The target is the translationally-controlled tumor protein homolog from Yarrowia lipolytica.

Target sequence: MIIFKDVISNDEMCSDAFEPKVVDNVVYEVDCTMIQVAEGDVDIGANPSAEDAEEGVDSDVQTVNNVVHSFRLQSTGFDKKSYLTYLKGYMKSIKNYLAENKPEEVENFEKGAQAYAKKIVANFKDFDFYTGESMDPDGMVALLNYREDGTTPYLIFWKHGIKEEKI

Starting minibinder sequence: SREEERREAEEYLEARNPDAFLLFRLIIAIMPPEGPGGYTEEQVKRILEFIRGDYDEEAVRKYLALV

Predicted complex (target, then binder):
Amino acid sequence: MIIFKDVISNDEMCSDAFEPKVVDNVVYEVDCTMIQVAEGDVDIGANPSAEDAEEGVDSDVQTVNNVVHSFRLQSTGFDKKSYLTYLKGYMKSIKNYLAENKPEEVENFEKGAQAYAKKIVANFKDFDFYTGESMDPDGMVALLNYREDGTTPYLIFWKHGIKEEKI
Amino acid sequence: SREEERREAEEYLEARNPDAFLLFRLIIAIMPPEGPGGYTEEQVKRILEFIRGDYDEEAVRKYLALV
């Protein structure tokens, strides 16, 4: 099993069990599914006892994204300006990492990430944003979108910000 | 001053196309000038291809000379 870790935060972001696919030589795209989990397995901020009122039926399950749940990814928010401000700092950090560790990938990252950022800006309203479990402000922010069928969610991880750990 | 000219160029570029300007600031932040006098012709061509159609070439080259 190969764990995909954020090179900055060391958070576990995904694994090969979810069949990530390289797209545009700059991201992994991971098709997700919506799964039902027992109430105790969901990170909810609401008072669960209020949901267990005598009115409830099937109150013991919730529907969640399988990858978000499995890796405890944390929802966050951006507008277009704040996202590109964050991304500027992140891309500099990854470029510095690559210059030291994988210098042959620096040009691929620069070109691929710039082109992908253009797509994000053009479609900005379609994306949701997730940090790793630690919510490291300098770490990777994964993106969530839906496939053209409108029903299949997928997560997007920056390929060059992932280190693979075989376990 | 050079600083004043740069701010005026940035205001012009942002007013013309705000989304393109955000992307332009992104690319120049992660691609520092590699030539002795600033951006090389190769770097300028990469930037122009990335922002093709959003700005005229002369405005881009003038701004890059100020960064």

All structures and binding outcomes here are computed predictions, and none has been checked by experiment.

## Design 1: A15E/Y39F

Q: The starting binder is the first reference, and its placement on the target is too uncertain to assign contacts. What happens when its Ala15 in helix 1 becomes acidic and its loop residue Tyr39 loses a hydroxyl?

A: Predicted affinity is about the same, so neither mutation is kept. The binder still finds no definite position.

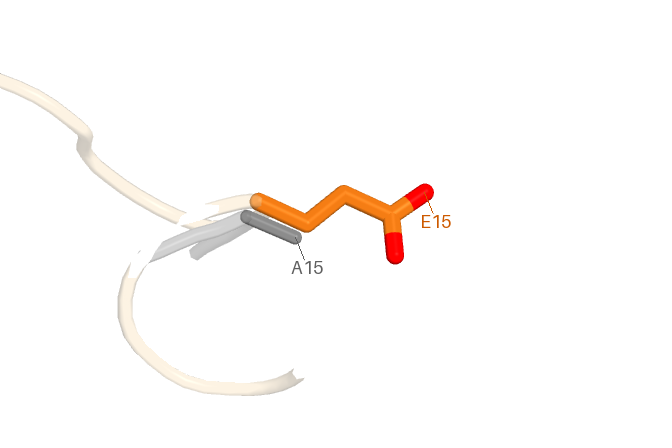
A15E, with no target residue near enough to draw; close-ups show old side chains in gray, new ones in orange and target residues in blue. These views use one predicted model apiece and draw its polar contacts as dashes; the description keeps to bonds found in a majority of the models.

## Design 2: L22W/I27T

Q: Binder Leu22 and Ile27 sit in helix 2, with no known partners. What if the first grows into tryptophan and the second shrinks to polar threonine?

A: The modelled interaction gets weaker. Without a reliable pose, contacts cannot say which mutation is responsible.

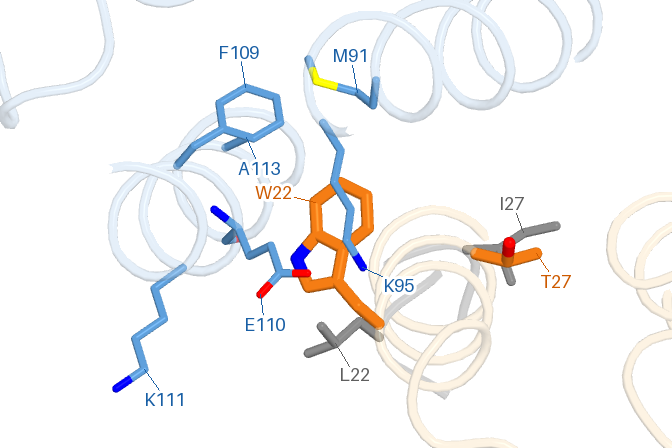
L22W/I27T near target Met91, Lys95 and Glu110, with the old binder laid onto the new pose.

## Design 3: D19E/R25H

Q: Binder Asp19 and Arg25, also in helix 2, have no assignable contacts either. How does a longer acid at 19 fare alongside a mostly neutral histidine at 25?

A: The pair is disfavored by the calculation. Placement remains uncertain, leaving the cause open.

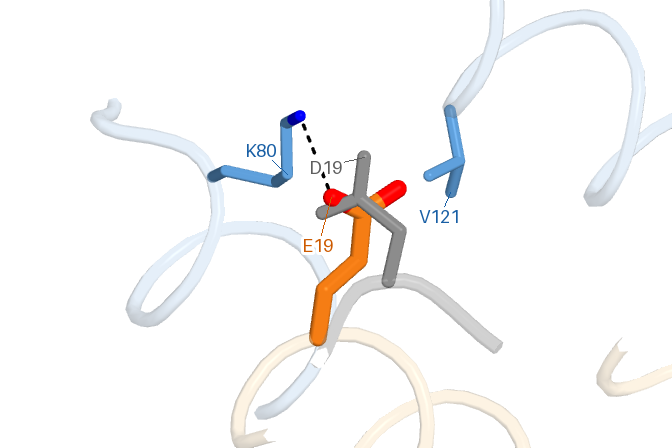
D19E with target Lys80 and Val121.

## Design 4: D19Q/A29L/F50H

Q: In the still unplaced binder, helix 2 loses a charge at Asp19 and gains bulk at Ala29, while Phe50 in helix 3 becomes a more polar ring. What follows?

A: Predicted affinity is lower. No trustworthy interface emerges to explain why.

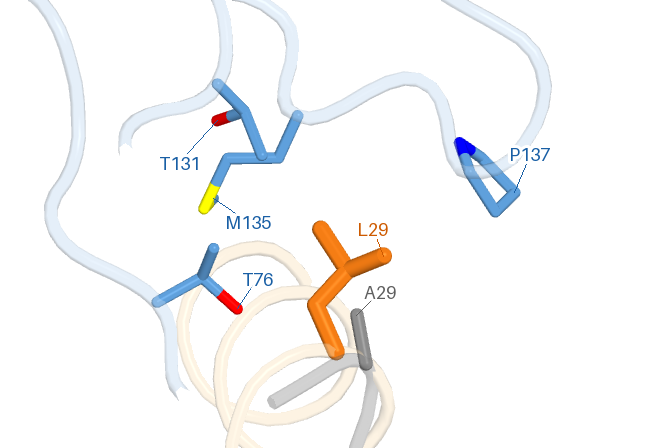
A29L near target Thr76, Thr131, Met135 and Pro137, with the old binder laid onto the new pose.

## Design 5: E5R/P18E/F50L/D54L

Q: These mutations fall in binder helices 1, 2 and 3 and a loop, all without established partners. What comes of reversing a charge, making a proline acidic and adding two leucines?

A: The combination is predicted to diminish binding. The pose is again unresolved, and the four effects cannot be separated.

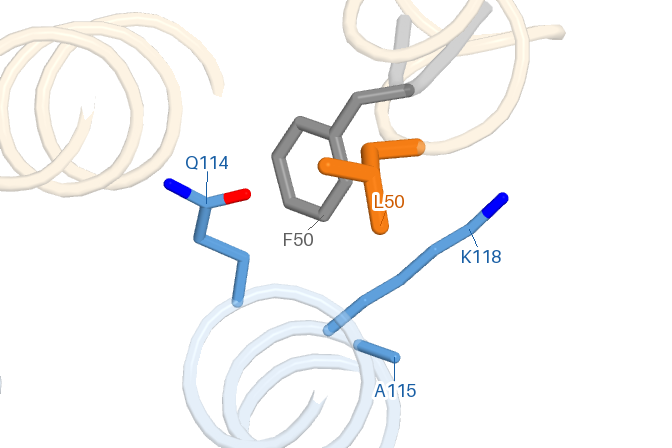
F50L with target Gln114, Ala115 and Lys118.

## Design 6: A15E/R16H

Q: Binder Ala15 and Arg16 are neighbors in helix 1, with unknown contacts. Does making this patch more negative matter?

A: The calculation shows no real preference, and the start remains the reference. This charge shift does not settle the binder on a site.

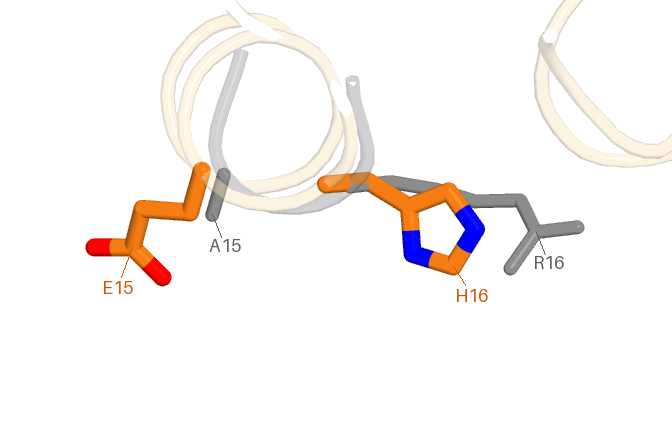
A15E/R16H, with no target residue within drawing range.

## Design 7: E5R/R25Q/D54L/D56P

Q: The binder gives up acids at Glu5 in helix 1 and at loop residues Asp54 and Asp56, plus the positive charge of Arg25 in helix 2. None has a defined partner. What is the effect?

A: Predicted affinity hardly moves, and docking stays ambiguous. Neutralizing Arg25 is apparently not enough, at least in this company.

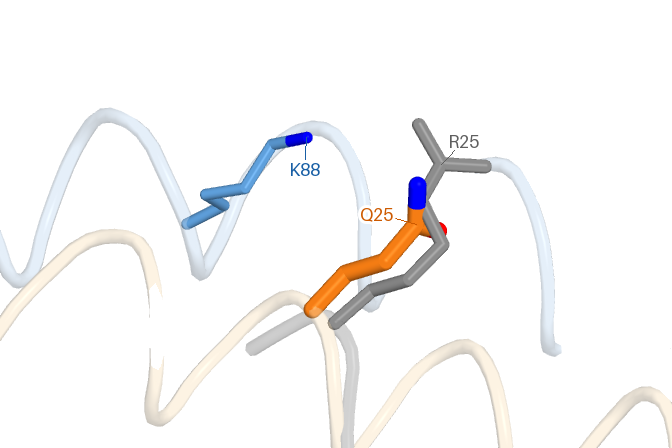
R25Q with target Lys88.

## Design 8: I27Q/M31Q

Q: Binder Ile27 in helix 2 and Met31 in the following loop are hydrophobic, with undetermined contacts. What if both become glutamine?

A: The modelled interaction is essentially unchanged. The amides could form hydrogen bonds, but no dependable pose appears.

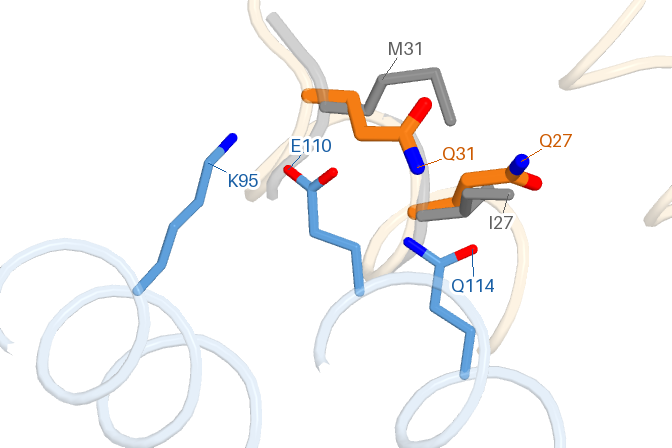
I27Q/M31Q with target Lys95, Glu110 and Gln114.

## Design 9: P18E/R25E/I28T/R61K

Q: Binder helix 2, still without assigned contacts, takes acids at Pro18 and Arg25 and threonine at Ile28, while Arg61 in helix 4 becomes lysine. How does this compare?

A: The modelled interface improves slightly, and this design becomes the reference. The binder now has a defined pose, in which its Glu25 forms a salt bridge with target Lys88. The other new residues make no lasting contact. An acid plausibly suits this lysine-rich surface better than arginine, although R25E is not tested alone.

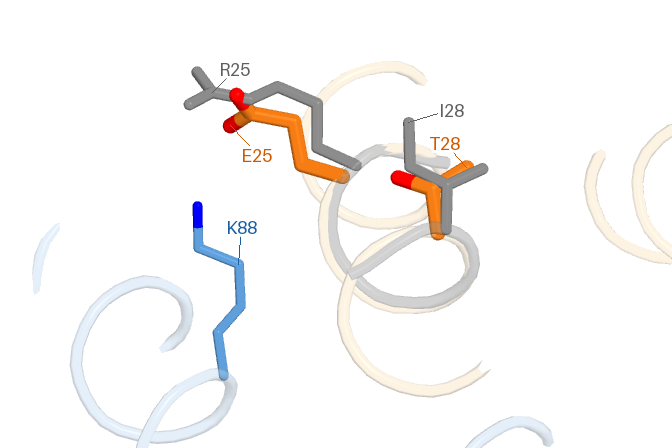
R25E/I28T with target Lys88.

## Design 10: I30N/F50E

Q: Binder Ile30 in helix 2 rests against target Met91 and Gln114, with a backbone hydrogen bond to Lys95. Binder Phe50 in helix 3 lies against target Gln114 and Lys118, with a backbone hydrogen bond to the latter. What if both turn polar?

A: Predicted affinity stays level, and the reference stands. Binder Asn30 hydrogen bonds to target Lys95, while Glu50 keeps its contacts with target Lys118 and adds a salt bridge. These polar interactions may offset the lost packing.

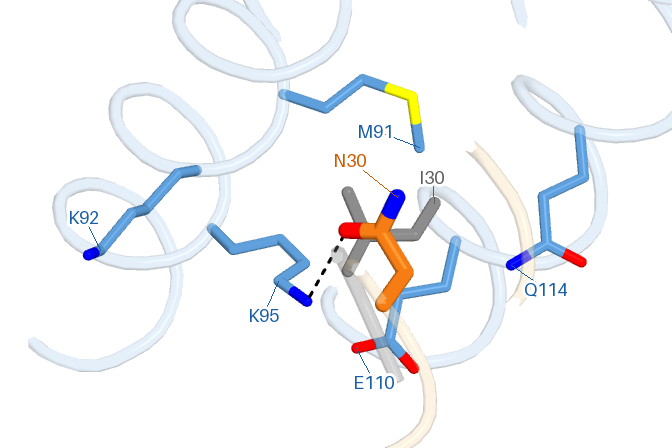
I30N with target Met91, Lys92, Lys95, Glu110 and Gln114.

## Design 11: D19M/L22V/F50T

Q: Binder Asp19 forms a salt bridge with target Lys80 and touches Val121. Binder Leu22 meets target Lys81 and Leu84, and binder Phe50 covers target Gln114 and Lys118. What comes of removing the acid and shrinking the other two?

A: The modelled interaction gets much weaker, and the defined pose disappears. Methionine cannot form the salt bridge, while valine and threonine have less reach and suit helices less well. Any of these changes could contribute.

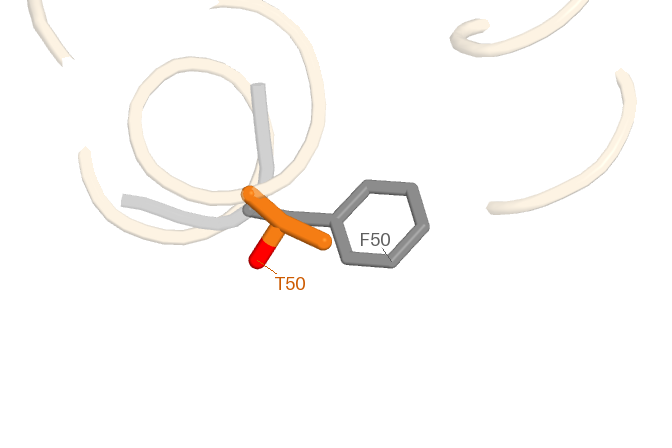
F50T, with the old binder laid onto the new pose and no target residue near enough to draw.

## Design 12: F21Y/L64M

Q: Neither binder Phe21 in helix 2 nor Leu64 in helix 4 consistently touches the target. What do an added hydroxyl and a more flexible side chain do?

A: They are predicted to boost binding greatly, giving a new reference. Neither new residue engages the target, but binder Glu14 gains a salt bridge to target Lys81, and binder Leu23 and Ala29 reach target Ala117 and Lys92, respectively. Binder Ile30 loses contact with target Gln114. The helices may settle differently, though direct contacts at the mutated sites do not explain the gain.

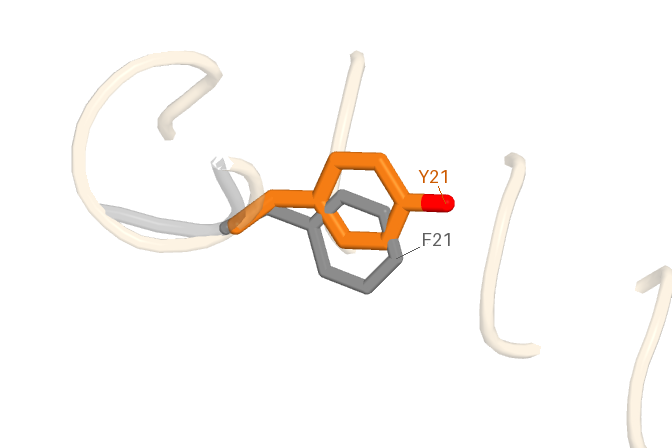
F21Y, with no target residue close enough to show.

## Design 13: E14K/R16Q

Q: In binder helix 1, Glu14 pairs with target Lys81, while Arg16 has no regular partner. What happens when the first charge is reversed and the second removed?

A: Predicted affinity is far lower. Neither new residue holds a target contact, and binder Leu22 and Ala29 lose some packing, although binder Arg46 and Asp54 gain salt bridges to target Glu110 and Lys118. Repulsion between the new lysine and target Lys81 is a plausible cause.

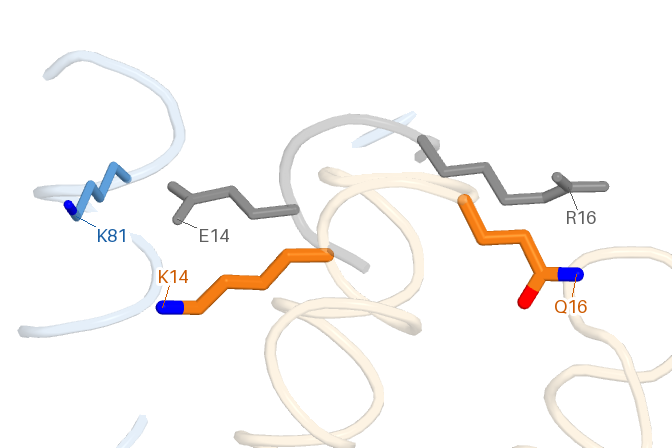
E14K/R16Q with target Lys81.

## Design 14: E14S/I27N/A59D

Q: Binder Glu14, the partner of target Lys81, now becomes serine. Binder Ile27, which leans on target Gln114, becomes asparagine, and noncontacting Ala59 in helix 4 becomes aspartate. Where does this land?

A: The modelled interaction is about as strong as before, so the reference stays. The salt bridge is gone, while binder Asn27 touches and hydrogen bonds to target Gln114. Unless the other mutations compensate, the bridge is dispensable, suggesting that its loss alone does not explain Design 13.

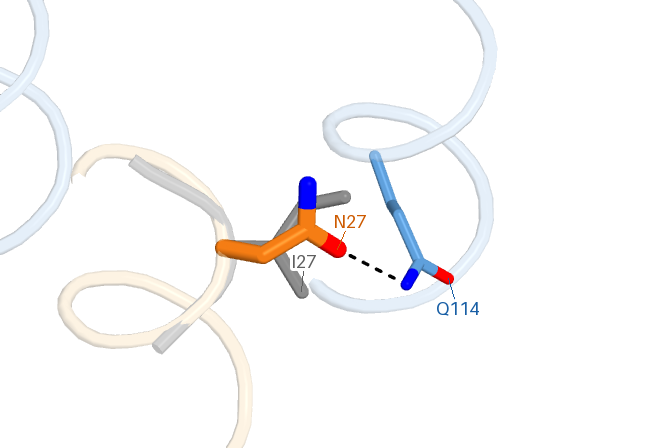
I27N with target Gln114.

## Design 15: E14K/T28V/E58K

Q: Lysine replaces binder Glu14 opposite target Lys81, this time with mutations at binder Thr28 in helix 2 and Glu58 in helix 4, neither a steady contact. What is the result?

A: The modelled interface deteriorates sharply. None of the new residues engages the target, though binder Glu18 picks up a salt bridge to target Lys81. Two large losses now share E14K, which points to positive charge here as the likely problem.

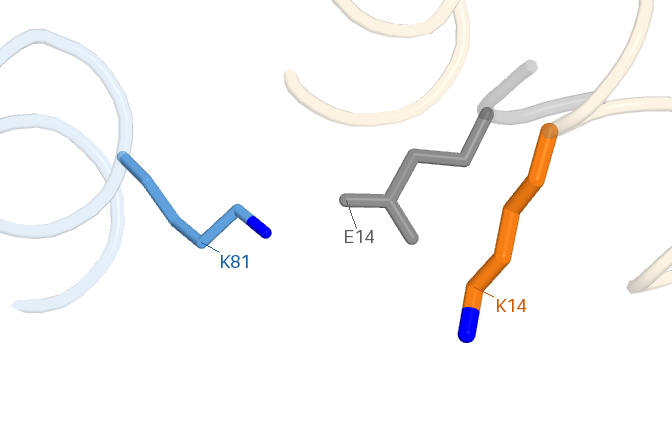
E14K with target Lys81.

## Design 16: L22Y/I27T

Q: Along helix 2, binder Leu22 contacts target Lys81 and Leu84, and binder Ile27 contacts target Gln114. How do hydroxyl-bearing replacements fare?

A: Predicted affinity is little changed, and neither is adopted. Tyr22 keeps the same partners, and Thr27 adds a hydrogen bond to target Gln114. Both sites seem able to accept some polarity when packing is preserved.

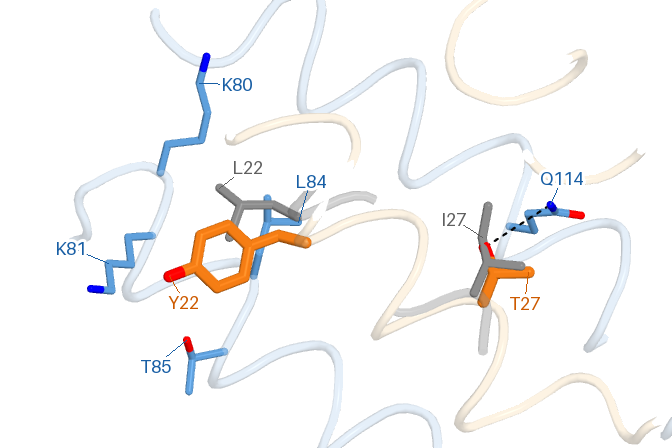
L22Y/I27T with target Lys80, Lys81, Leu84, Thr85 and Gln114.

## Design 17: A15E/R16Q/Y39F

Q: Binder Ala15 and Arg16 in helix 1 and Tyr39 in a loop make no persistent target contact. What do a more negative helix and one less hydroxyl do in the present reference?

A: The set is slightly favored by the calculation and becomes the reference. Contacts are unchanged and do not explain it, but longer-range attraction to the target's lysines may help. The presence of R16Q here also makes E14K the likelier culprit in Design 13.

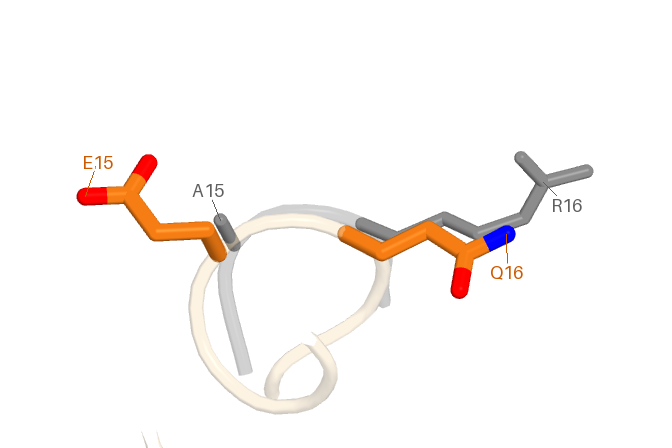
A15E/R16Q, with no target residue near enough to appear.

## Design 18: L23E/M31H/P32E/F50K

Q: Binder Leu23 in helix 2 nestles against target Ala117, Lys118 and Val121, and binder Phe50 against target Gln114, Ala115 and Lys118. In the binder's loop, Met31 meets target Glu110, and Pro32 only grazes target Lys95 and Glu110. What if all four become polar or charged?

A: This is predicted to diminish binding severely. The pose shifts, with binder Glu23 and Glu32 forming salt bridges to target Lys118 and Lys95, and binder His31 hydrogen bonding to target Gln114. However, binder Lys50 has no stable contact, and binder Glu14 and Asp19 lose their salt bridges. Glutamate probably suits the nonpolar patch at position 23 poorly, and target Lys118 may repel Lys50. New salt bridges need not make up for displaced packing.

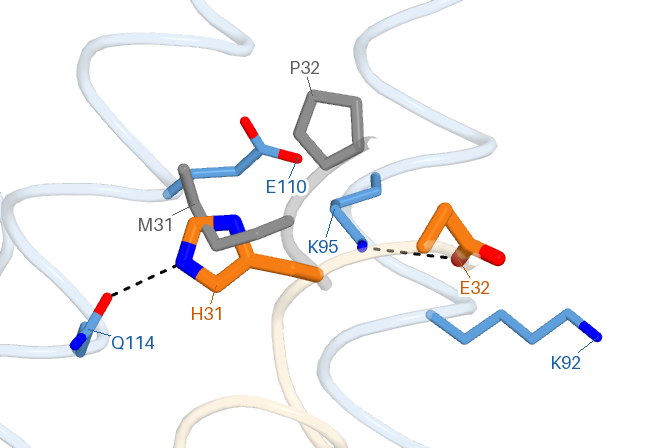
M31H/P32E with target Lys92, Lys95, Glu110 and Gln114.

## Design 19: R52M/D54G/K62L

Q: Binder Arg52 in helix 3, Asp54 in a loop and Lys62 in helix 4 have no regular target partners. Does removing their charges matter?

A: Predicted affinity is much the same, and the reference is retained. The new residues also stay clear of the target, which may explain the small effect, although binder Met31 and Pro32 gain packing with target Gln114 and Glu110.

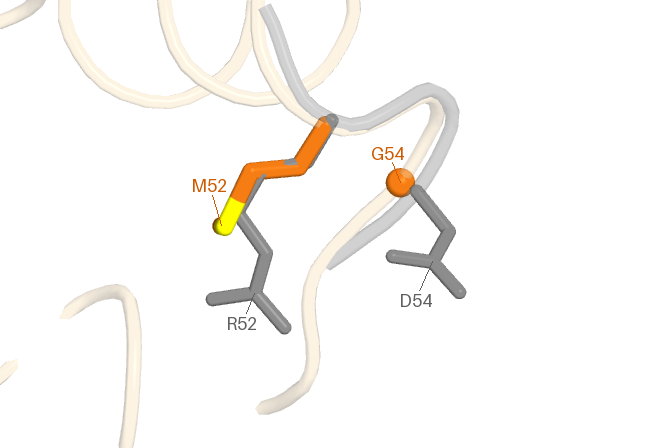
R52M/D54G, with no target residue within drawing range.

## What the predictions favor

Design 17 is the best overall, carrying P18E/R25E/I28T/R61K, F21Y/L64M and A15E/R16Q/Y39F. Its predicted affinity is far higher than that of the start, and its interface is modelled with moderate confidence.

Final sequence: SREEERREAEEYLEEQNEDAYLLFELITAIMPPEGPGGFTEEQVKRILEFIRGDYDEEAVKKYMALV

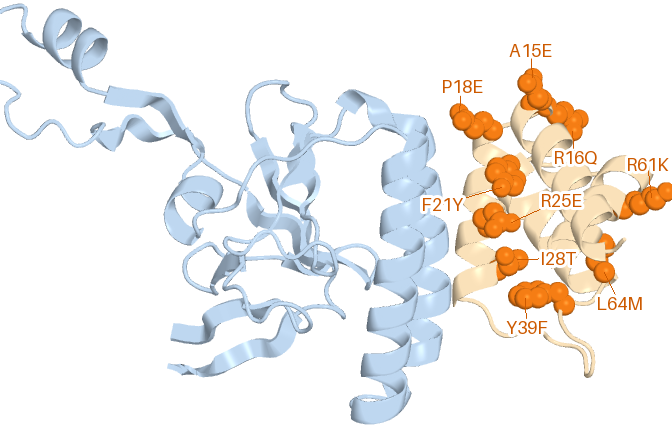
The final complex, with the target pale blue, the binder pale orange and side chains that differ from the start as orange spheres.

The predictions favor a binder that lays a hydrophobic helix face against the target's helices, with acids nearby to meet their lysines. Binder helix 2 carries most of the interface. Its Leu22 meets target Lys81 and Leu84, its Leu23 meets target Ala117, Lys118 and Val121, and its Leu26, never mutated, meets target Leu87, Lys88 and Met91. Binder Ile27, Ala29, Ile30 and Met31 extend this surface, and Phe50 reaches from helix 3 to target Gln114, Ala115 and Lys118.

Acids are favored at binder positions 14, 19 and 25, opposite target Lys81, Lys80 and Lys88. In the combinations tried, the calculation tolerates serine at binder position 14, tyrosine at 22, asparagine or threonine at 27, and asparagine at 30 together with glutamate at 50. Residues outside the interface also deserve attention, since the largest predicted gain between posed designs comes from F21Y/L64M.

The predictions argue most consistently against lysine at binder position 14 and against replacing Asp19. They also disfavor designs with an acid at 23, valine or tryptophan at 22, or threonine or lysine at 50. Each warning is an inference from combined mutations, but together they favor keeping the hydrophobic packing and keeping positive charge away from the target's lysines.